# Mutations in a minibinder against Rhizobium etli acylphosphatase

The target is acylphosphatase from Rhizobium etli.

Target sequence: MSDHNEAVRVRISGRVQGVGFRMWTRDEALRLGVTGWVRNEADGSVSALIAGADSAISAMIERLRRGPAGASVSGVETEVAQLENMPRDFRITG

Starting binder sequence: SLLYELFNTLEGVEAMREAYREAERRGVRSARELRRVVRELARRSRDPRVARVLRRIERRMRRSERFAEEVLEYVRYFE

Folding the sequences together gives this model.
């Protein structure tokens, strides 16, 4: 349904690399029914695209504010994304 | 599950960090090599909670090749 097929681009700041953030994110996305991708950025942040129903996206963002054990998330920035084709899986891209 | 615990407890994350660092140092490429590393780390760990996680991982890796390959992937993408 188009009303439940939204996408959000997310940038996660803090002590978020070297703590298993990407694998944890993939696992959380699979549990919540969210598709998209996650990657490390050269500046130390983690970026993600998350797509799914509005409630699943909201739940995923709340999980990202905490991250895995050992992470220290200082900020989560979100931006609505418009996609022509919704991703079918969740991948680690970098 | 044990895989879920690896990133949702401090001892799980520390176990994976130790496994990642040692695997990188040795150039580990297979789940069998990784299992040996995990066993050695369990013996050396100074934190008994981390040691226990590493022992649980090693035991499950012996019993399931699929689980062992998943742990290898988790270590690979730890950073």
């Amino acid at each position: 349904m188009s009303d439940h097929n939204e996408a959000v681009r997310v940038r996660i700041s803090g002590r978020v690399q070297g703590v298993g953030f990407r694998m944890w994110t993939r696992d959380e996305a699979l549990r919540l029914g969210v598709t998209g991708w996650v990657r490390n950025e050269a500046d130390g942040s983690v970026s993600a695209l998350i797509a799914g129903a509005d409630s699943a996206i909201s739940a995923m963002i709340e999980r990202l504010r905490r991250g895995p054990a050992g992470a220290s998330v200082s900020g989560v920035e979100t931006e609505v994304a418009q996609l022509e084709n919704m991703p079918r899986d969740f991948r680690i891209t970098g | 599950s044990l895989l879920y615990e690896l990133f949702n407890t401090l001892e799980g994350v520390e176990a994976m960090r130790e496994a990642y660092r040692e695997a990188e140092r040795r150039g580990v490429r297979s789940a069998r090599e990784l299992r040996r590393v995990v066993r050695e780390l369990a013996r050396r760990s100074r934190d008994p909670r981390v040691a226990r996680v590493l022992r649980r991982i090693e035991r499950r890796m012996r019993r399931s090749e699929r689980f062992a390959e998943e742990v290898l992937e988790y270590v690979r993408y730890f950073e």

Every structure and every change in binding described here is computed, not measured.

## V13A + E79S

The starting binder is the first reference. Its V13, in helix 2, rests against target A69, and its C-terminal E79 makes backbone hydrogen bonds to target G18 and N40. Assuming the binder acquires V13A + E79S, the complex is predicted to be much less stable. The mutant has no reliable bound structure to explain the loss, and neither mutation is kept.

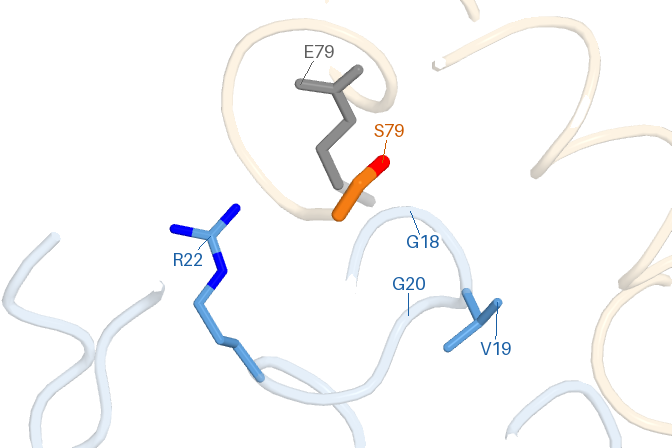
E79S beside target G18, V19, G20 and R22, with the old side chain in gray, the new one in orange and target residues in blue. These views use one predicted model apiece and draw its polar contacts as dashes; a bond that most other predictions lack is treated as absent in the text.

## F7S

Binder F7, in helix 1, lies against target G20, M23 and W24 and shares a backbone hydrogen bond with target A69. F7S is likely an improvement. Serine keeps only the backbone bond, while binder Y4 gains contact with target D27 and E28. A small side chain may let the helix settle more comfortably than the ring does. This mutant becomes the reference.

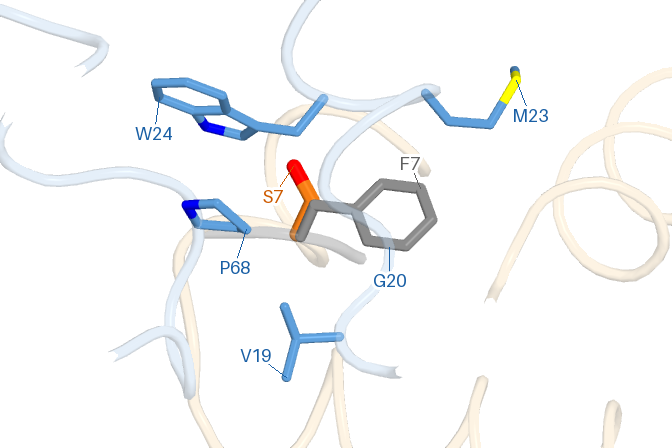
F7S with target V19, G20, M23, W24 and P68.

## Y4G + E73Y

Binder Y4, in helix 1, contacts target D27, E28 and R31. Binder E73, in helix 5, touches target M23 and forms a salt bridge with target R26. Predicted binding with Y4G + E73Y worsens sharply. Glycine only grazes target D27, while the new tyrosine meets target R26 and I92, and binder E70 takes over the salt bridge. Lost Y4 contacts or a helix loosened by glycine could be responsible, but the two mutations cannot be separated.

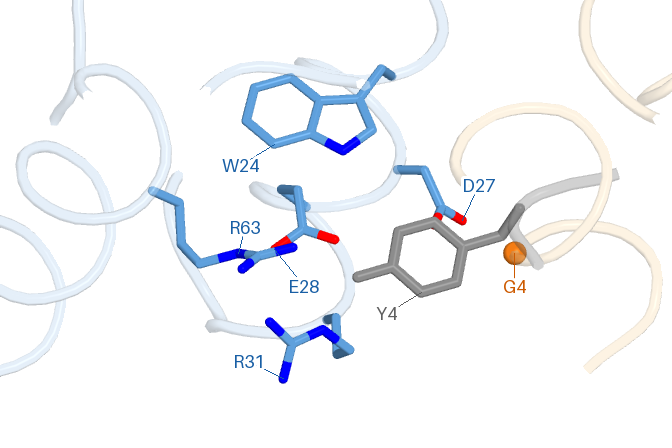
Y4G with target W24, D27, E28, R31 and R63.

## E70T + E79D

Binder E70, in helix 5, has no lasting target contact, and E79 holds target G18 and N40 through its backbone. With E70T + E79D, the complex is expected to be more stable. D79 keeps those bonds and adds a salt bridge to target R22, while T70 stays out of contact. Binder S7 now touches target W24, binder F78 gains a backbone bond to target V19, and binder Y4 leaves target D27 and E28.

The shorter acid may place its charge better, though either mutation could contribute. Both join F7S in the reference.

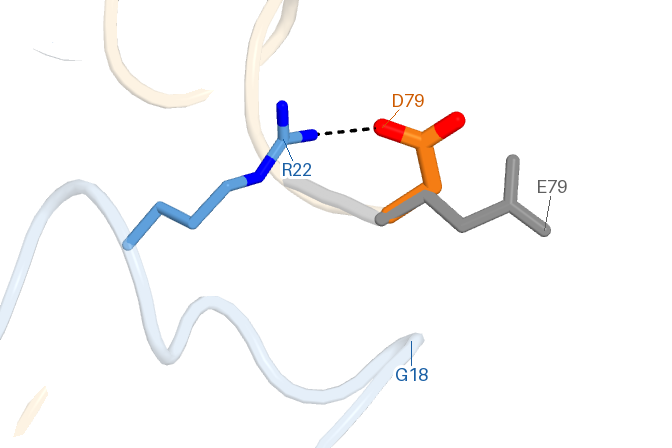
E79D with target G18 and R22.

## E73F + F78L

Binder E73 contacts target M23 and R26. F78, in the binder's tail, covers the target's G18–V19–G20 loop and bonds to it backbone to backbone. E73F + F78L is likely a major setback. No dependable complex emerges, so the contacts cannot show which mutation matters.

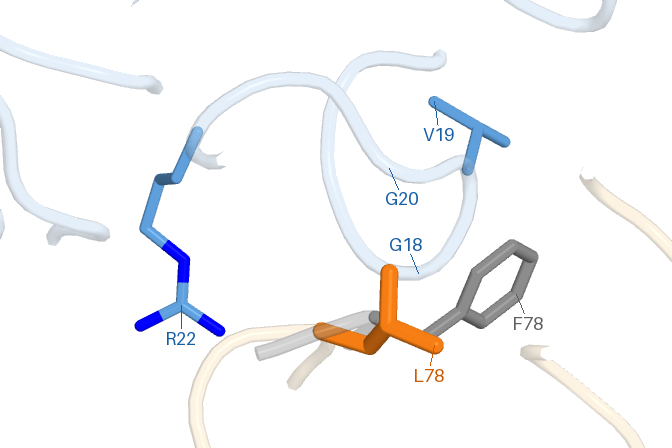
F78L with target G18, V19, G20 and R22.

## S7H + D79A

Binder S7 touches target W24 and bonds to target A69, while binder D79 pairs with target R22. Modelled binding with S7H + D79A worsens. Histidine keeps the serine's contacts and also reaches target M23. Alanine preserves the terminal backbone bonds but cannot form the salt bridge. The missing charge is a plausible cause, though the bulk of histidine may also count.

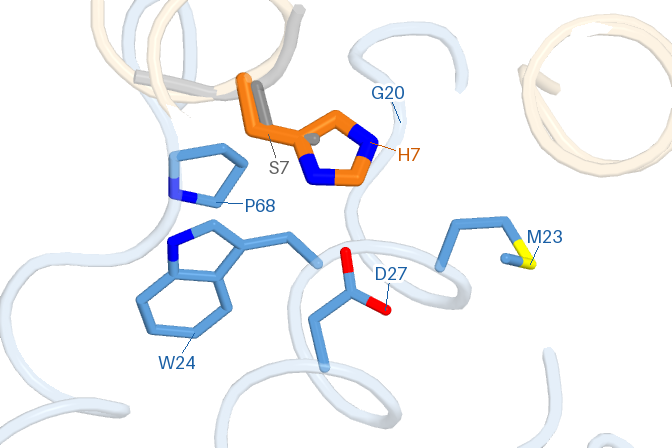
S7H with target G20, M23, W24, D27 and P68.

## N8A + Y77L

Binder N8, in helix 1, hydrogen-bonds to target W24. Binder Y77, in helix 5, sits against target M23 and I92, with its backbone bonded to target R22. If the binder takes on N8A + Y77L, the computed complex is far less stable. Alanine loses the hydrogen bond, and leucine keeps target R22 and I92 but gives up M23. Either loss could loosen the grip on the target helix that carries M23 and W24.

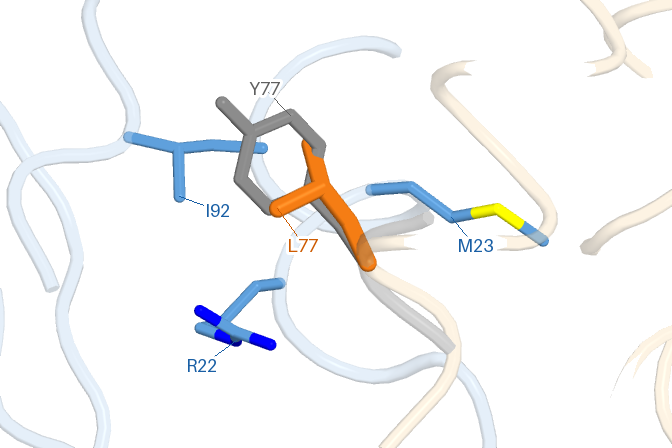
Y77L with target R22, M23 and I92.

## S7T

Binder S7 rests on target W24 and shares a backbone bond with target A69. S7T is likely a wash, and the reference keeps serine. Threonine makes the same contacts, which suggests room for an extra methyl group but no reward for it.

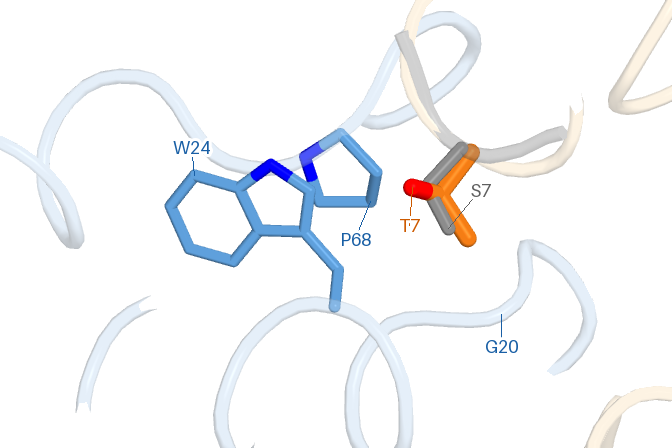
S7T with target G20, W24 and P68.

## L10Q + E73R

Binder L10, in helix 2, leans on target A69, and binder E73 contacts target M23 and R26. Predicted binding with L10Q + E73R holds, leaving the reference unchanged. Glutamine hydrogen-bonds to the backbone of target A69, while arginine loses the salt bridge and only brushes target M23. That bridge may be worth little, unless the new hydrogen bond offsets its loss.

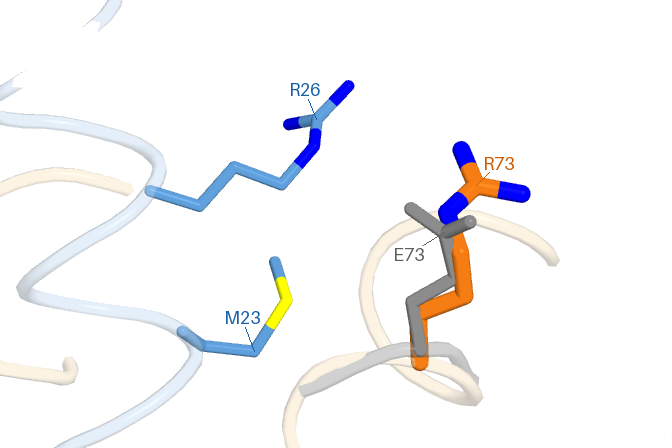
E73R with target M23 and R26.

## L10F

Binder L10 makes a nonpolar contact with target A69. Assuming the binder acquires L10F, the complex is predicted to be less stable. Phenylalanine hardly meets that alanine, so a flat, rigid ring seems to fit this loop less well than leucine does.

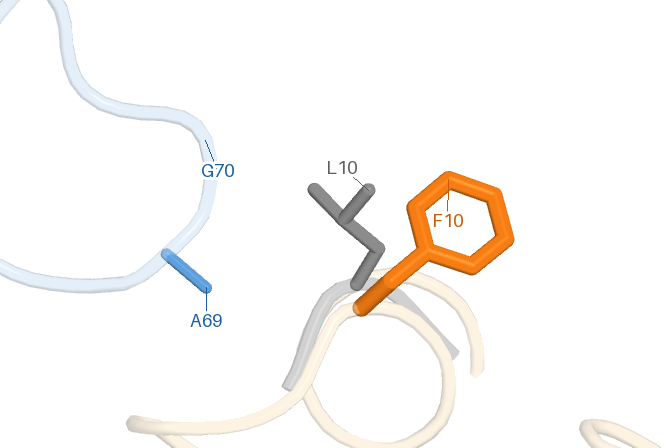
L10F with target A69 and G70.

## D79S

Binder D79 forms a salt bridge with target R22 and backbone bonds with target G18 and N40. D79S is likely a setback. Serine keeps the backbone bonds and still reaches the arginine, but with a hydrogen bond from a neutral side chain. As a single mutation, it supports the idea that a well-placed negative charge helps here.

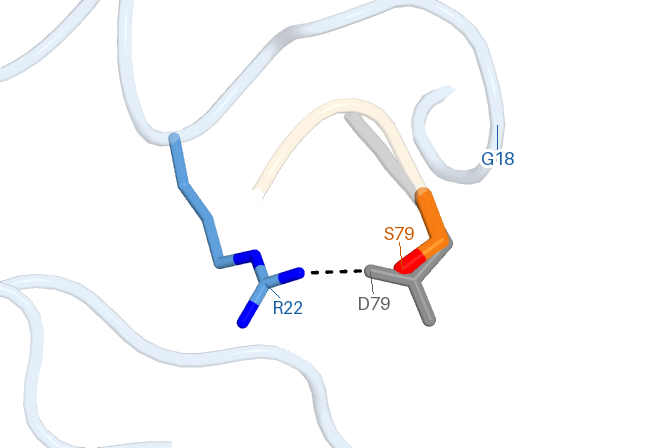
D79S with target G18 and R22.

## S7N + E73Q

Binder S7 contacts target W24 and A69, and binder E73 contacts target M23 and R26. Binding with S7N + E73Q is expected to hold, so the reference stands. Asparagine keeps the serine's contacts and adds a hydrogen bond to target D27, while glutamine loses the salt bridge. Again the bridge looks dispensable, although a gain and a loss may be cancelling.

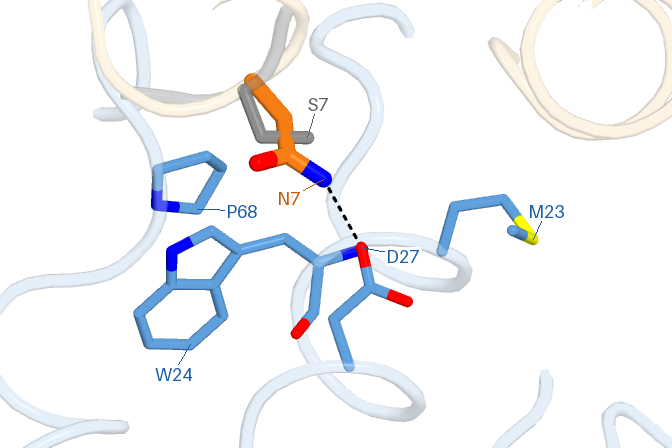
S7N with target M23, W24, D27 and P68.

## N8Q

Binder N8 makes a hydrogen bond to target W24. With N8Q, the modelled complex is much less stable. Glutamine loses the bond and only skims target W24, R63 and A69. Binder S7 also leaves target W24, and binder F78 loses its backbone bond to target V19. New contacts from binder Y4 to target E28 and R63 do not compensate. Since both residues carry an amide, the extra methylene probably misplaces it.

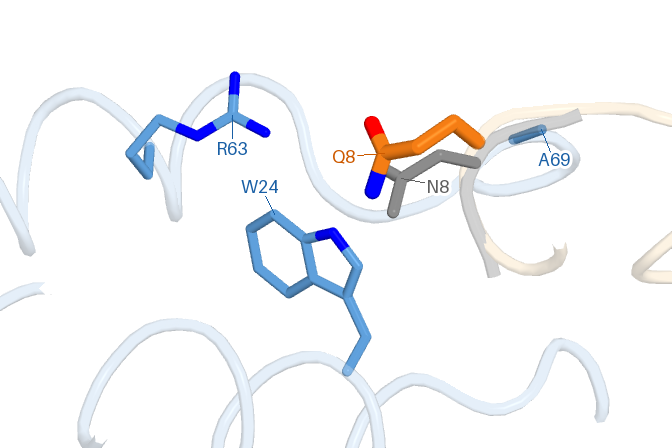
N8Q with target W24, R63 and A69.

## L10Y + F78L

Binder L10 touches target A69, and binder F78 lies along target G18, V19 and G20. L10Y + F78L is likely a severe setback. The mutant cannot be placed on the target with any certainty. Both mutants containing F78L share this result, which casts suspicion on the leucine, although neither isolates it.

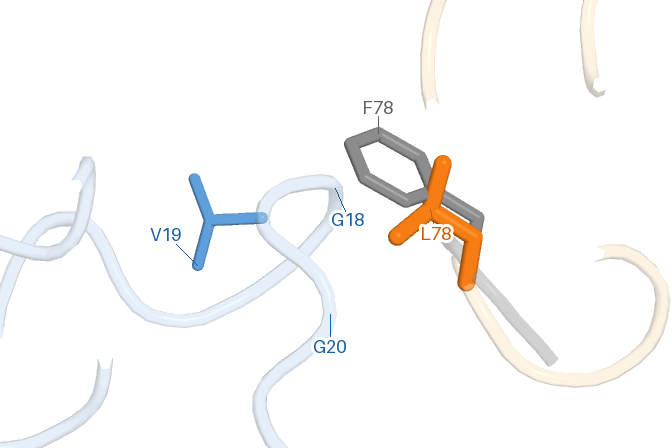
F78L with target G18, V19 and G20.

## F78V

Binder F78 covers the target's G18–G20 loop and bonds to the backbone of target V19 and G20. Computed binding with F78V worsens greatly. This mutation alone leaves no trustworthy bound arrangement. Glycines expose a flat stretch of backbone, which an aromatic ring plausibly covers better than a short, branched side chain.

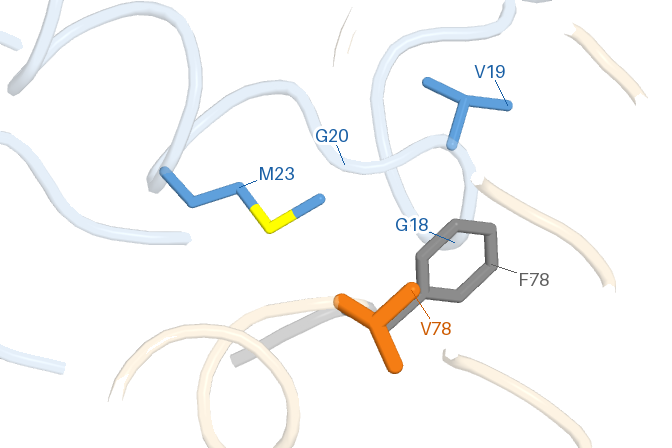
F78V with target G18, V19, G20 and M23.

## S7D

Binder S7 sits against target W24, with its backbone bonded to target A69. Should the binder acquire S7D, the complex is expected to be far less stable. There is no convincing bound structure to inspect. Because the similarly sized asparagine is tolerated alongside E73Q, charge is the likelier problem, perhaps through repulsion from target D27 or partial burial of the carboxylate.

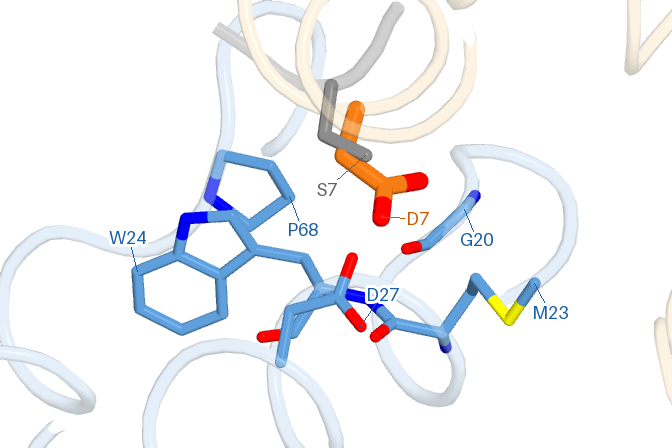
S7D with target G20, M23, W24, D27 and P68.

## N8D + L10F

Binder N8 bonds to target W24, and binder L10 rests on target A69. N8D + L10F is likely a large setback. Aspartate loses the bond and only grazes target R63 and A69, while phenylalanine this time stays against that alanine. L10F alone has a milder predicted cost, so N8D probably adds to the damage.

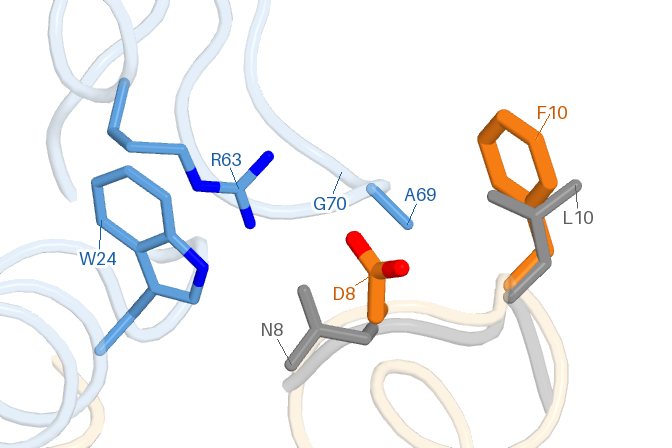
N8D + L10F with target W24, R63, A69 and G70.

## F78W

Binder F78 spans target G18, V19 and G20. Predicted binding with F78W worsens markedly. Tryptophan keeps the backbone bonds and its contact with target V19 and G20 but leaves G18, while binder V13 gains target G70. These modest shifts do not fully explain so large a loss. The bigger ring may simply be a poor match for the loop's shape.

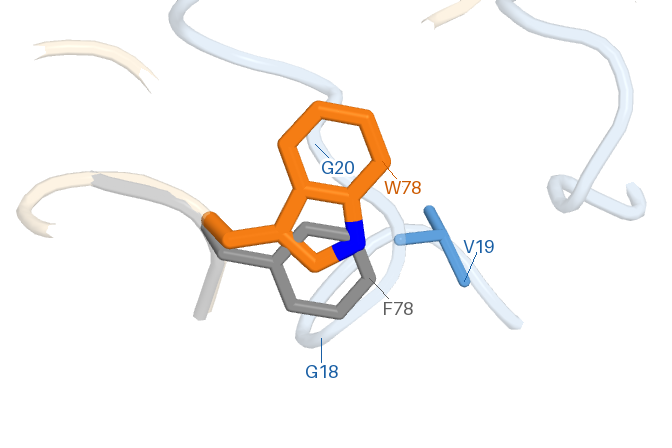
F78W with target G18, V19 and G20.

## E73M + Y74T

In binder helix 5, E73 and Y74 both touch target M23. The glutamate also pairs with target R26, and the tyrosine hydrogen-bonds to target D27. With E73M + Y74T, the complex is predicted to be much less stable. Methionine stays on target M23, threonine scarcely reaches it, and both polar links disappear. Other mutants lose the salt bridge at no net cost, so Y74T is the likelier cause, though it is not tested alone.

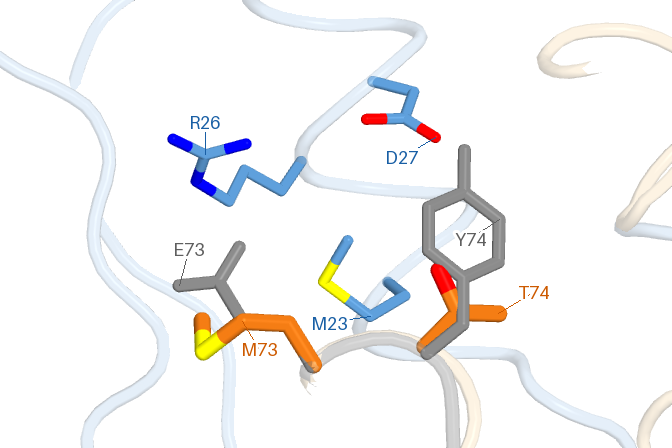
E73M + Y74T with target M23, R26 and D27.

## F7S + E70T + E79D

The best design overall carries F7S + E70T + E79D. It is predicted to bind far better than the starting binder, and its interface is modelled with confidence.

Final binder sequence: SLLYELSNTLEGVEAMREAYREAERRGVRSARELRRVVRELARRSRDPRVARVLRRIERRMRRSERFAETVLEYVRYFD

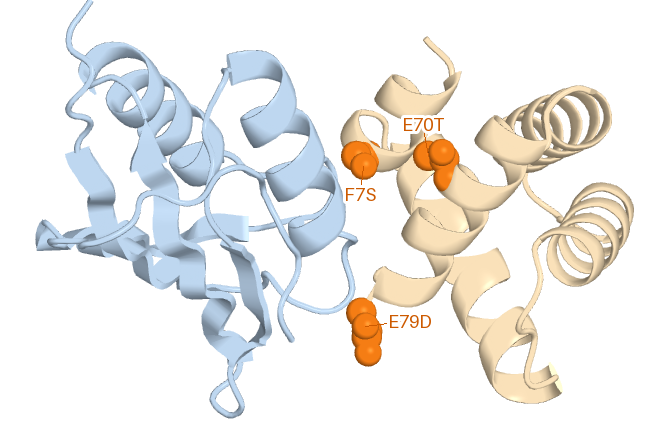
The whole final complex, with the target in pale blue, the binder in pale orange and the side chains that differ from the start as orange spheres.

## What this target wants from a binder

The predictions favor a binder tail whose backbone bonds to the target's G18–G20 loop and N40. Binder position 78 calls for phenylalanine, since both valine and tryptophan fare far worse, as do the mutants containing leucine. At binder position 79, aspartate is favored, probably for its salt bridge to target R22.

Near target W24, the predictions favor a small, uncharged polar residue at binder position 7, such as serine or threonine, and asparagine at position 8. Every replacement tried for N8 loses its hydrogen bond. Binder tyrosines 74 and 77, both against target M23, look worth keeping, although that evidence comes from double mutants. Binder position 73 appears more permissive, and position 10 takes leucine or, alongside E73R, glutamine.

On the binder, the predictions argue against phenylalanine or a negative charge at position 7, an aromatic ring at 10, a neutral side chain at 79, and even conservative replacements of N8 or F78.